# Changing a nanobody's interface with anthranilate phosphoribosyltransferase

The target is anthranilate phosphoribosyltransferase from Cyanophyceae, possibly a single domain of it.

Target sequence: MQSGTPTHSMPLEELIEQILNSHSITRDEEHRLVSALSGSIAMDEDLQAAIQRIFYGMRHGLLNVVD

Starting nanobody, numbered sequentially rather than by an antibody scheme: QVQLVESGGGLVQPGGSLRLSCAASGSFSRFSYVGWYRQAPGKQRELVAHITSGGSTNYADSVKGRFTISRDNAKNTVYLQMNSLKPEDTAVYYCNENLLFNPDEPVPDDDPFASWGQGTQVTVSS

The two are predicted to dock like this:
């Protein structure tokens, strides 16, 4: 049985740190970040800015987008 | 976006020491890389050292063993202890906070998520 769920069950903060450190993001991770921003629970300013920075990096080729 | 103010630069003899400080107007992001870049006349700006909120450090090869970066979160301040200074260390030293580290490229000049200080001059002269 493949344990392929750790990134989906990982706390959002750890996921963001992993993406920023690796300079890589998967499409599934991207969708998770989009969902977090549209959620009803307020996120702190550091978390929101980090997610927005990741999206900026994707648009401008500063991160590797992988599948 | 925090404002960054560097201090501690000056004139020092080879072999001497200086300690640079970078004071932030507010808390650094817990996701950021905070550190020091330097630029000598006619050269491109280069990474010297950076530190994360978790304490992980990275140093340019040219300064390893001589420079130590540290942070004091209570004071929103990052320090660069520079020992065994050489004339080649002469440059303007800039404090920087940014959210993305890429060891293979410099921080983009137009990155809206990066903050830069105004710089402090370090001169190592015999």
């Amino acid at each position: 049985m493949q344990s392929g769920t750790p990134t989906h069950s990982m706390p959002l903060e750890e996921l963001i740190e992993q993406i920023l450190n690796s300079h890589s993001i998967t499409r599934d991770e991207e969708h998770r970040l989009v969902s977090a921003l549209s959620g009803s629970i307020a996120m702190d300013e550091d978390l929101q800015a980090a997610i927005q920075r990741i999206f900026y990096g994707m648009r401008h080729g500063l991160l590797n987008v992988v599948d | 976006q925090v404002q960054l103010v560097e201090s501690g630069g000056g004139l020092v003899q080879p072999g001497g020491s200086l300690r640079l400080s970078c004071a932030a107007s507010g808390s650094f992001s817990r996701f950021s890389y905070v550190g020091w870049y330097r630029q000598a006349p006619g050269k491109q700006r280069e990474l010297v050292a950076h530190i994360t909120s978790g304490g992980s450090t990275n140093y340019a090869d040219s300064v390893k063993g001589r420079f130590t970066i540290s942070r004091d979160n209570a004071k929103n301040t990052v320090y660069l202890q520079m020992n065994s200074l050489k004339p080649e260390d002469t440059a303007v030293y800039y404090c920087n906070e940014n959210l993305l580290f890429n060891p293979d490229e410099p921080v983009p000049d137009d990155d809206p998520f990066a903050s830069w200080g105004q710089g402090t001059q370090v001169t190592v002269s015999s």

All structures and outcomes here are computed predictions, not assay measurements.

## The CDR3 edge and the target's acidic patch

The first variant carried P103T, at a CDR3 proline that only grazed the target's H23. It ranked about level with the parent sequence, the best design so far, and was not kept. The threonine made no stable target contact, while the binder's F101 gained packing against target R53 and its L100 lost target L63.

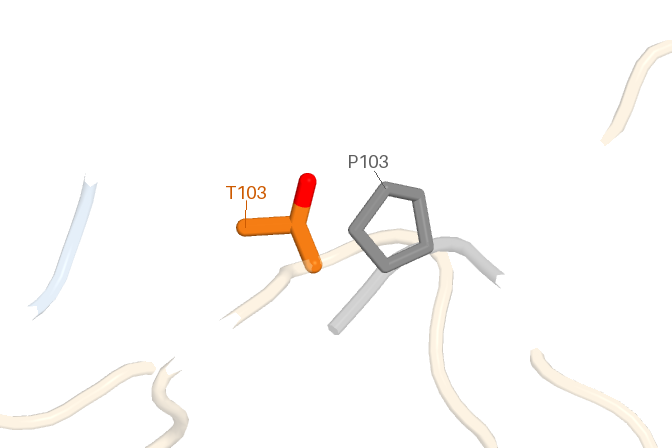
P103T, with the old binder laid onto the new pose and no target residue near enough to draw; close-ups show old side chains gray, new ones orange and target residues blue. Each close-up shows one of several predicted models, with close polar atoms joined by dashes; only those that persist from model to model count as bonds in the text.

The next variant combined S29P and R30P in CDR1. S29 had brushed the target's D46, while R30 formed salt bridges with target E13, D44 and D46 and a backbone hydrogen bond to D46. The predicted effect was strongly negative, and no reliable pose emerged. Proline has neither a charge nor a backbone NH, and it restricts loop shape, so either change could have been responsible.

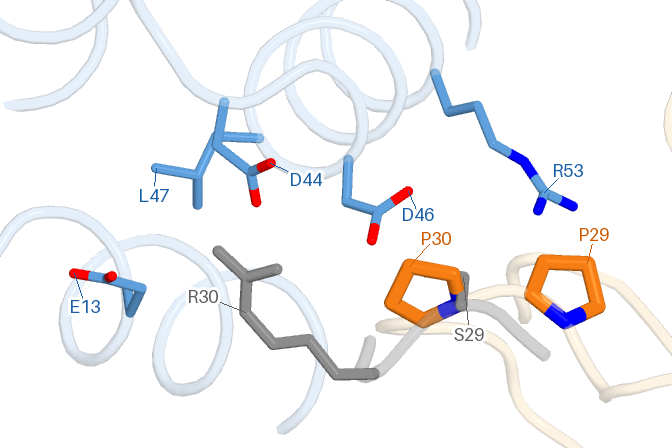
S29P and R30P near target E13, D44, D46, L47 and R53.

R30K exchanged that same arginine for the other strongly basic residue. This variant ranked far worse. Lysine kept the backbone hydrogen bond and the salt bridges to target E13 and D44, but lost the bridge to D46. Arginine's broad guanidinium group can probably span this acidic cluster in a way that a single amino group cannot.

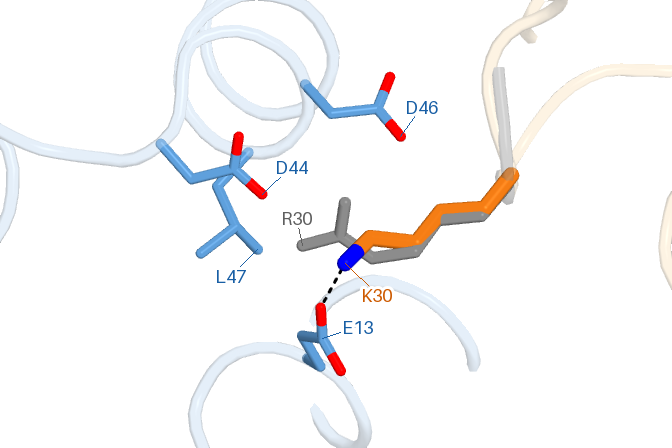
R30K beside target E13, D44, D46 and L47.

## The loops beside target D46, N21 and H23

S29N and F101G came together, replacing the serine near target D46 and a CDR3 phenylalanine whose backbone hydrogen-bonded to target H23. The modelled interface improved, and this variant became the parent sequence. N29 packed against D46 and hydrogen-bonded to its backbone. G101 made a backbone-to-backbone hydrogen bond with target L20, although the binder's F31 lost its packing there. The amide's reach and glycine's flexibility may both have helped, but neither change was tested alone.

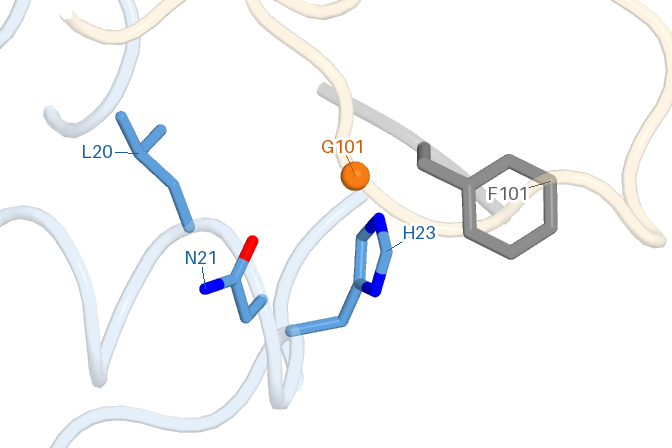
F101G next to target L20, N21 and H23.

P103T was then tried in this new background, where the proline had no stable target contact. The change was predicted to improve binding and was carried forward. T103 only skimmed target H23, but the neighboring binder residue N102 gained a backbone hydrogen bond to target N21, while L100 stopped packing on target R53. Removing the proline may have let a loop already loosened by G101 settle differently. A change that is neutral in one background can matter in another.

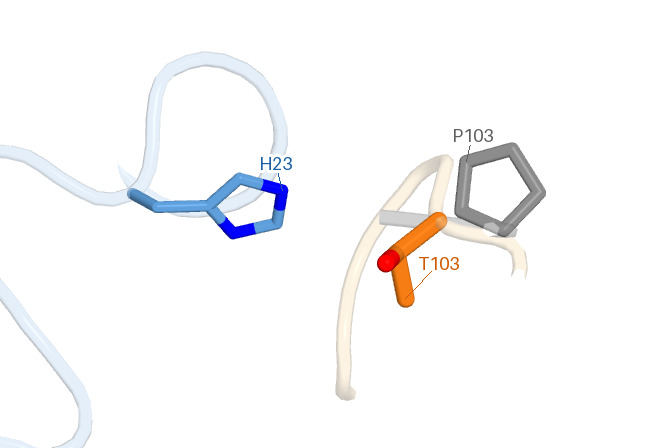
P103T near target H23.

N29Y and N102S altered the two asparagines that hydrogen-bonded to target D46 and N21, respectively. The variant was far inferior by the score, and the nanobody could not be placed with confidence. Tyrosine may have been too bulky beside D46, though the serine's share of the loss could not be separated.

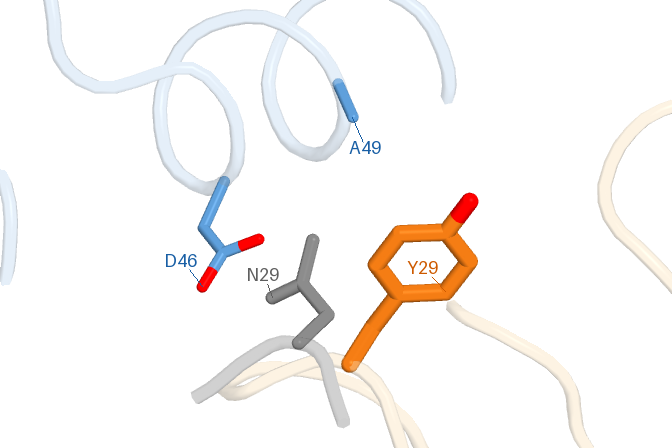
N29Y beside target D46 and A49.

G101E added an acidic side chain where glycine now lay lightly against target L20 and N21. The modelled interface deteriorated sharply. The backbone of E101 bonded to target H23, as that of F101 once had. The binder's L100 packed on target L20, H23 and R53, but N102 lost its bond to N21. A side chain here probably favored a less suitable loop shape, which the added packing did not offset.

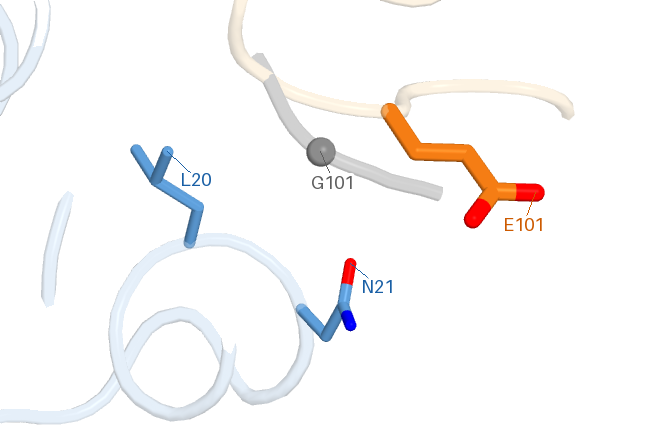
G101E with target L20 and N21.

## The nonpolar contacts and the CDR1 flank

L99A and P112L changed two CDR3 residues: L99 rested on the target's A49 and R53, and P112 on its Y56. Together they were predicted to impair binding severely. A99 only grazed target L20, and L112 only grazed R53. The binder also lost the salt bridge from D111 to R53 and the bond from N102 to N21. Both changes gave up packing against the same target helix, so either could have unseated the loop.

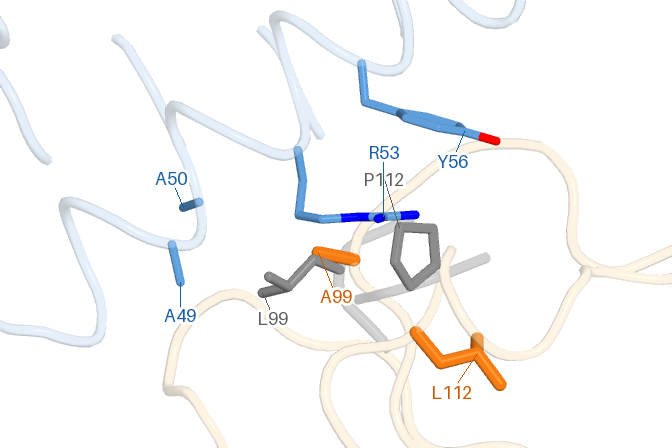
L99A and P112L facing target A49, A50, R53 and Y56.

N29H put an imidazole ring in place of the amide that bonded to the backbone of target D46. It ranked far below the parent sequence and gave no dependable pose. With serine tolerated and the tyrosine variant also faring poorly, position 29 appeared to suit a compact polar side chain better than a ring.

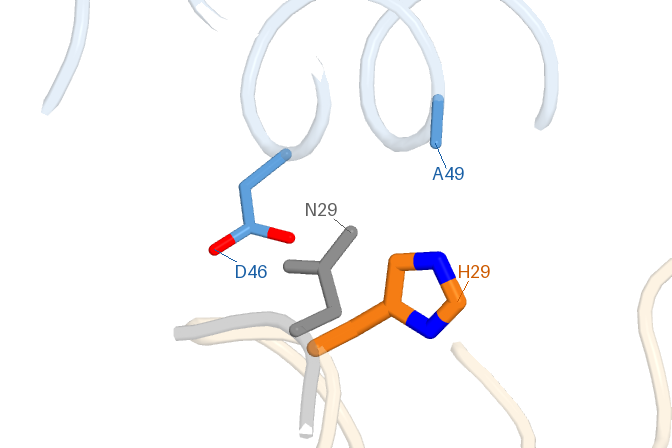
N29H near target D46 and A49.

L99S made the leucine lying against target A49 and R53 small and polar. The predicted effect was large and negative. S99 held no lasting contact. The binder's L100 picked up target R53, and N102 traded its bond to N21 for packing on H23. Serine was probably too short and polar to cover the alanine and the aliphatic stem of the arginine.

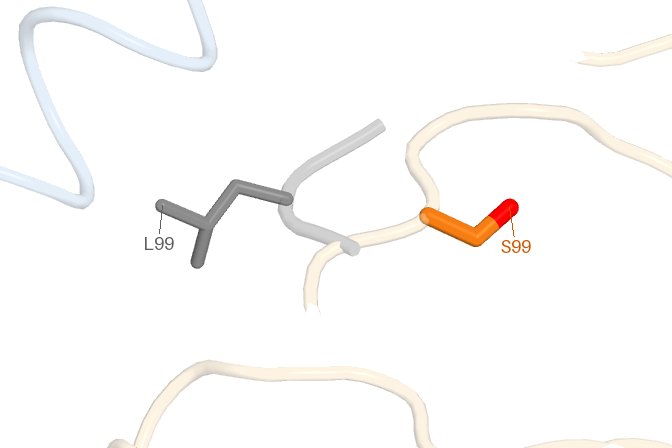
L99S, with the old binder laid onto the new pose and no target residue close enough to show.

F31L changed the CDR1 phenylalanine that nestled among target E13, I16, E17, D46, L47 and A50. The variant ranked much worse, and its placement on the target was uncertain. Leucine kept the hydrophobic character, but it probably could not fill the space between the two helices as a broad, flat ring did.

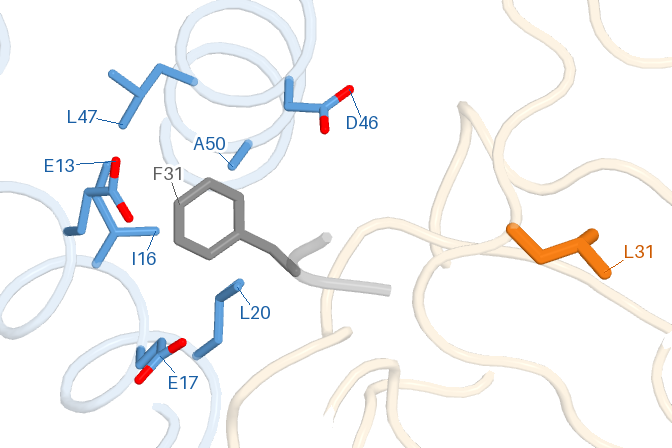
F31L, with the variant laid onto the earlier design's pose, among target E13, I16, E17, L20, D46, L47 and A50.

F31I and L99K paired a branched side chain at that site with a positive charge in place of the leucine on target A49 and R53. The pair was predicted to impair binding greatly, again without a trustworthy pose. Isoleucine may have underfilled the site, and lysine may have been repelled by R53, but their effects could not be told apart.

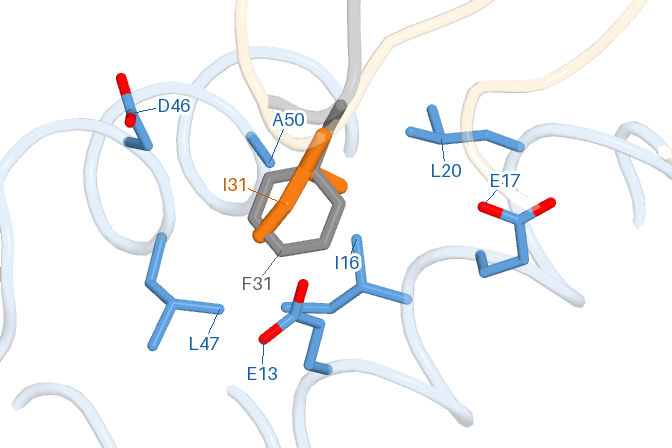
F31I among target E13, I16, E17, L20, D46, L47 and A50.

## CDR3 around target R53 and Y56

L99Y and G101V enlarged both the leucine on target A49 and R53 and the glycine beside target L20 and N21. The variant was inferior by the score. Y99 packed on target L20, A50 and R53, and the binder's L100 gained L20, H23 and L63. However, the backbone of V101 bonded to H23, and N102 lost its bond to N21. This echoed G101E and suggested a similar loop shift, though the tyrosine may also have contributed.

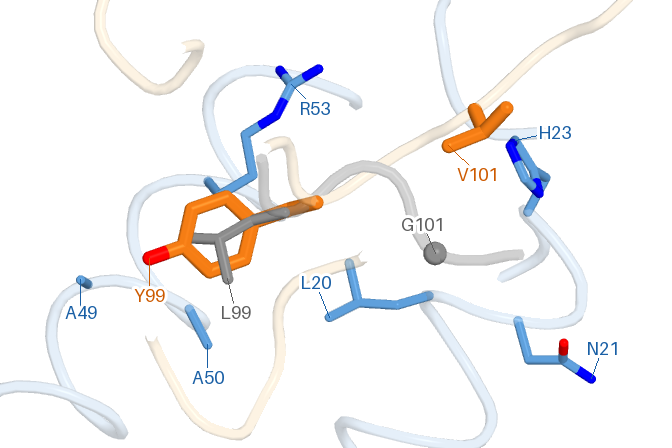
L99Y and G101V with target L20, N21, H23, A49, A50 and R53.

D111T removed the binder carboxylate that formed a salt bridge with target R53. The modelled interface deteriorated markedly. T111 made only glancing contact with R53 and Y56, and although L100 reached target L62, N102 again lost its bond to N21. A neutral threonine presumably could not replace the charge pairing that helped position CDR3.

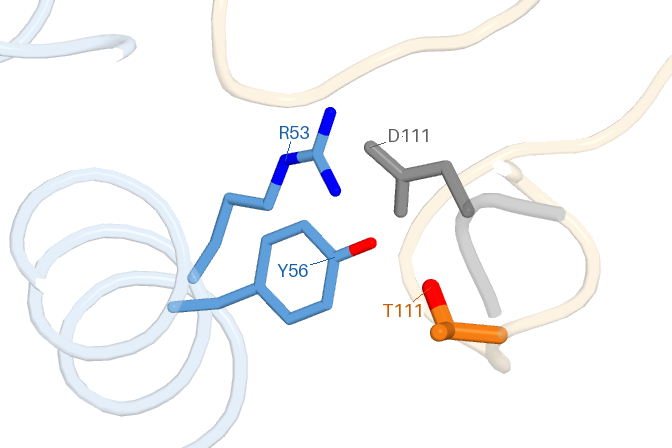
D111T, with the old binder laid onto the new pose, near target R53 and Y56.

L100N introduced an amide where leucine lay only loosely against target L20, H23 and R53. The predicted effect was positive, and the variant became the parent sequence. N100 hydrogen-bonded to R53. Leucine's contacts had come and gone between variants, so a directed polar bond was probably a better use of this position.

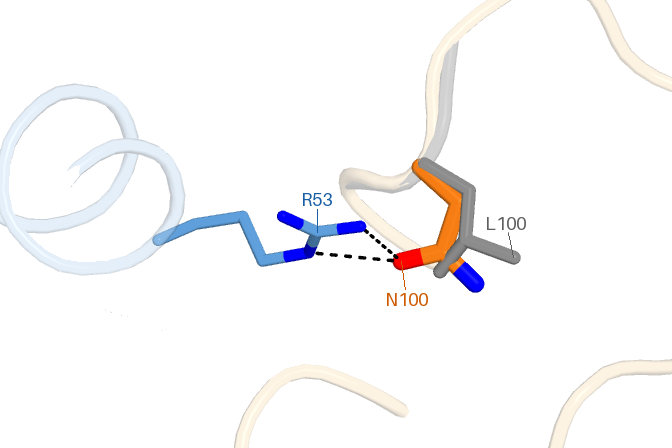
L100N beside target R53.

F113I replaced the CDR3 ring that lay across target Q52, R53 and Y56. It ranked worse and was not kept. I113 packed only on R53, suggesting that the smaller, branched side chain lacked the surface to cover all three.

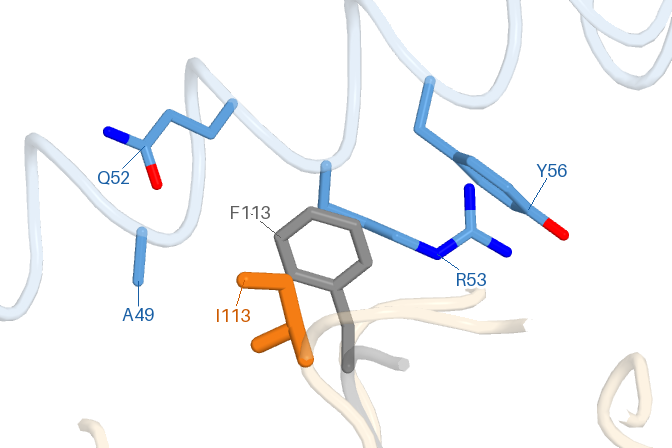
F113I facing target A49, Q52, R53 and Y56.

## The whole interface

The best design carried S29N, L100N, F101G and P103T. It ranked far better than the starting nanobody, and its interface was predicted with confidence.

Final sequence: QVQLVESGGGLVQPGGSLRLSCAASGSFNRFSYVGWYRQAPGKQRELVAHITSGGSTNYADSVKGRFTISRDNAKNTVYLQMNSLKPEDTAVYYCNENLNGNTDEPVPDDDPFASWGQGTQVTVSS

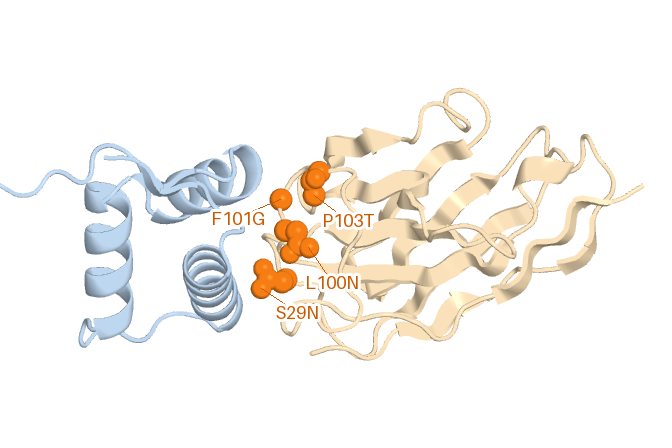
The final complex, with the target pale blue, the binder pale orange and side chains that differ from the start as orange spheres.

In CDR1, the predictions favored arginine at binder position 30 for the target's E13, D44 and D46, phenylalanine at 31 between the helices, and a compact amide at 29 for the D46 backbone. The binder's Y33 hydrogen-bonded to target N21 but was never varied.

In CDR3, they favored leucine at 99 against target A49 and R53, asparagine at 100 to hydrogen-bond with R53, and an aromatic ring at 113 over Q52, R53 and Y56. P112 also rested on Y56, though it was never changed alone. Aspartate was preferred to threonine at 111, even though its salt bridge was not among the final model's contacts. Glycine at 101 combined with threonine at 103 appeared to help the backbone of N102 reach target N21.

The predictions argued against rings at 29, lysine at 30, prolines at 29 and 30 together, aliphatic replacements for F31 or F113, small residues at 99, and restoring a side chain at 101. Extra packing did not rescue variants that lost a well-placed polar contact.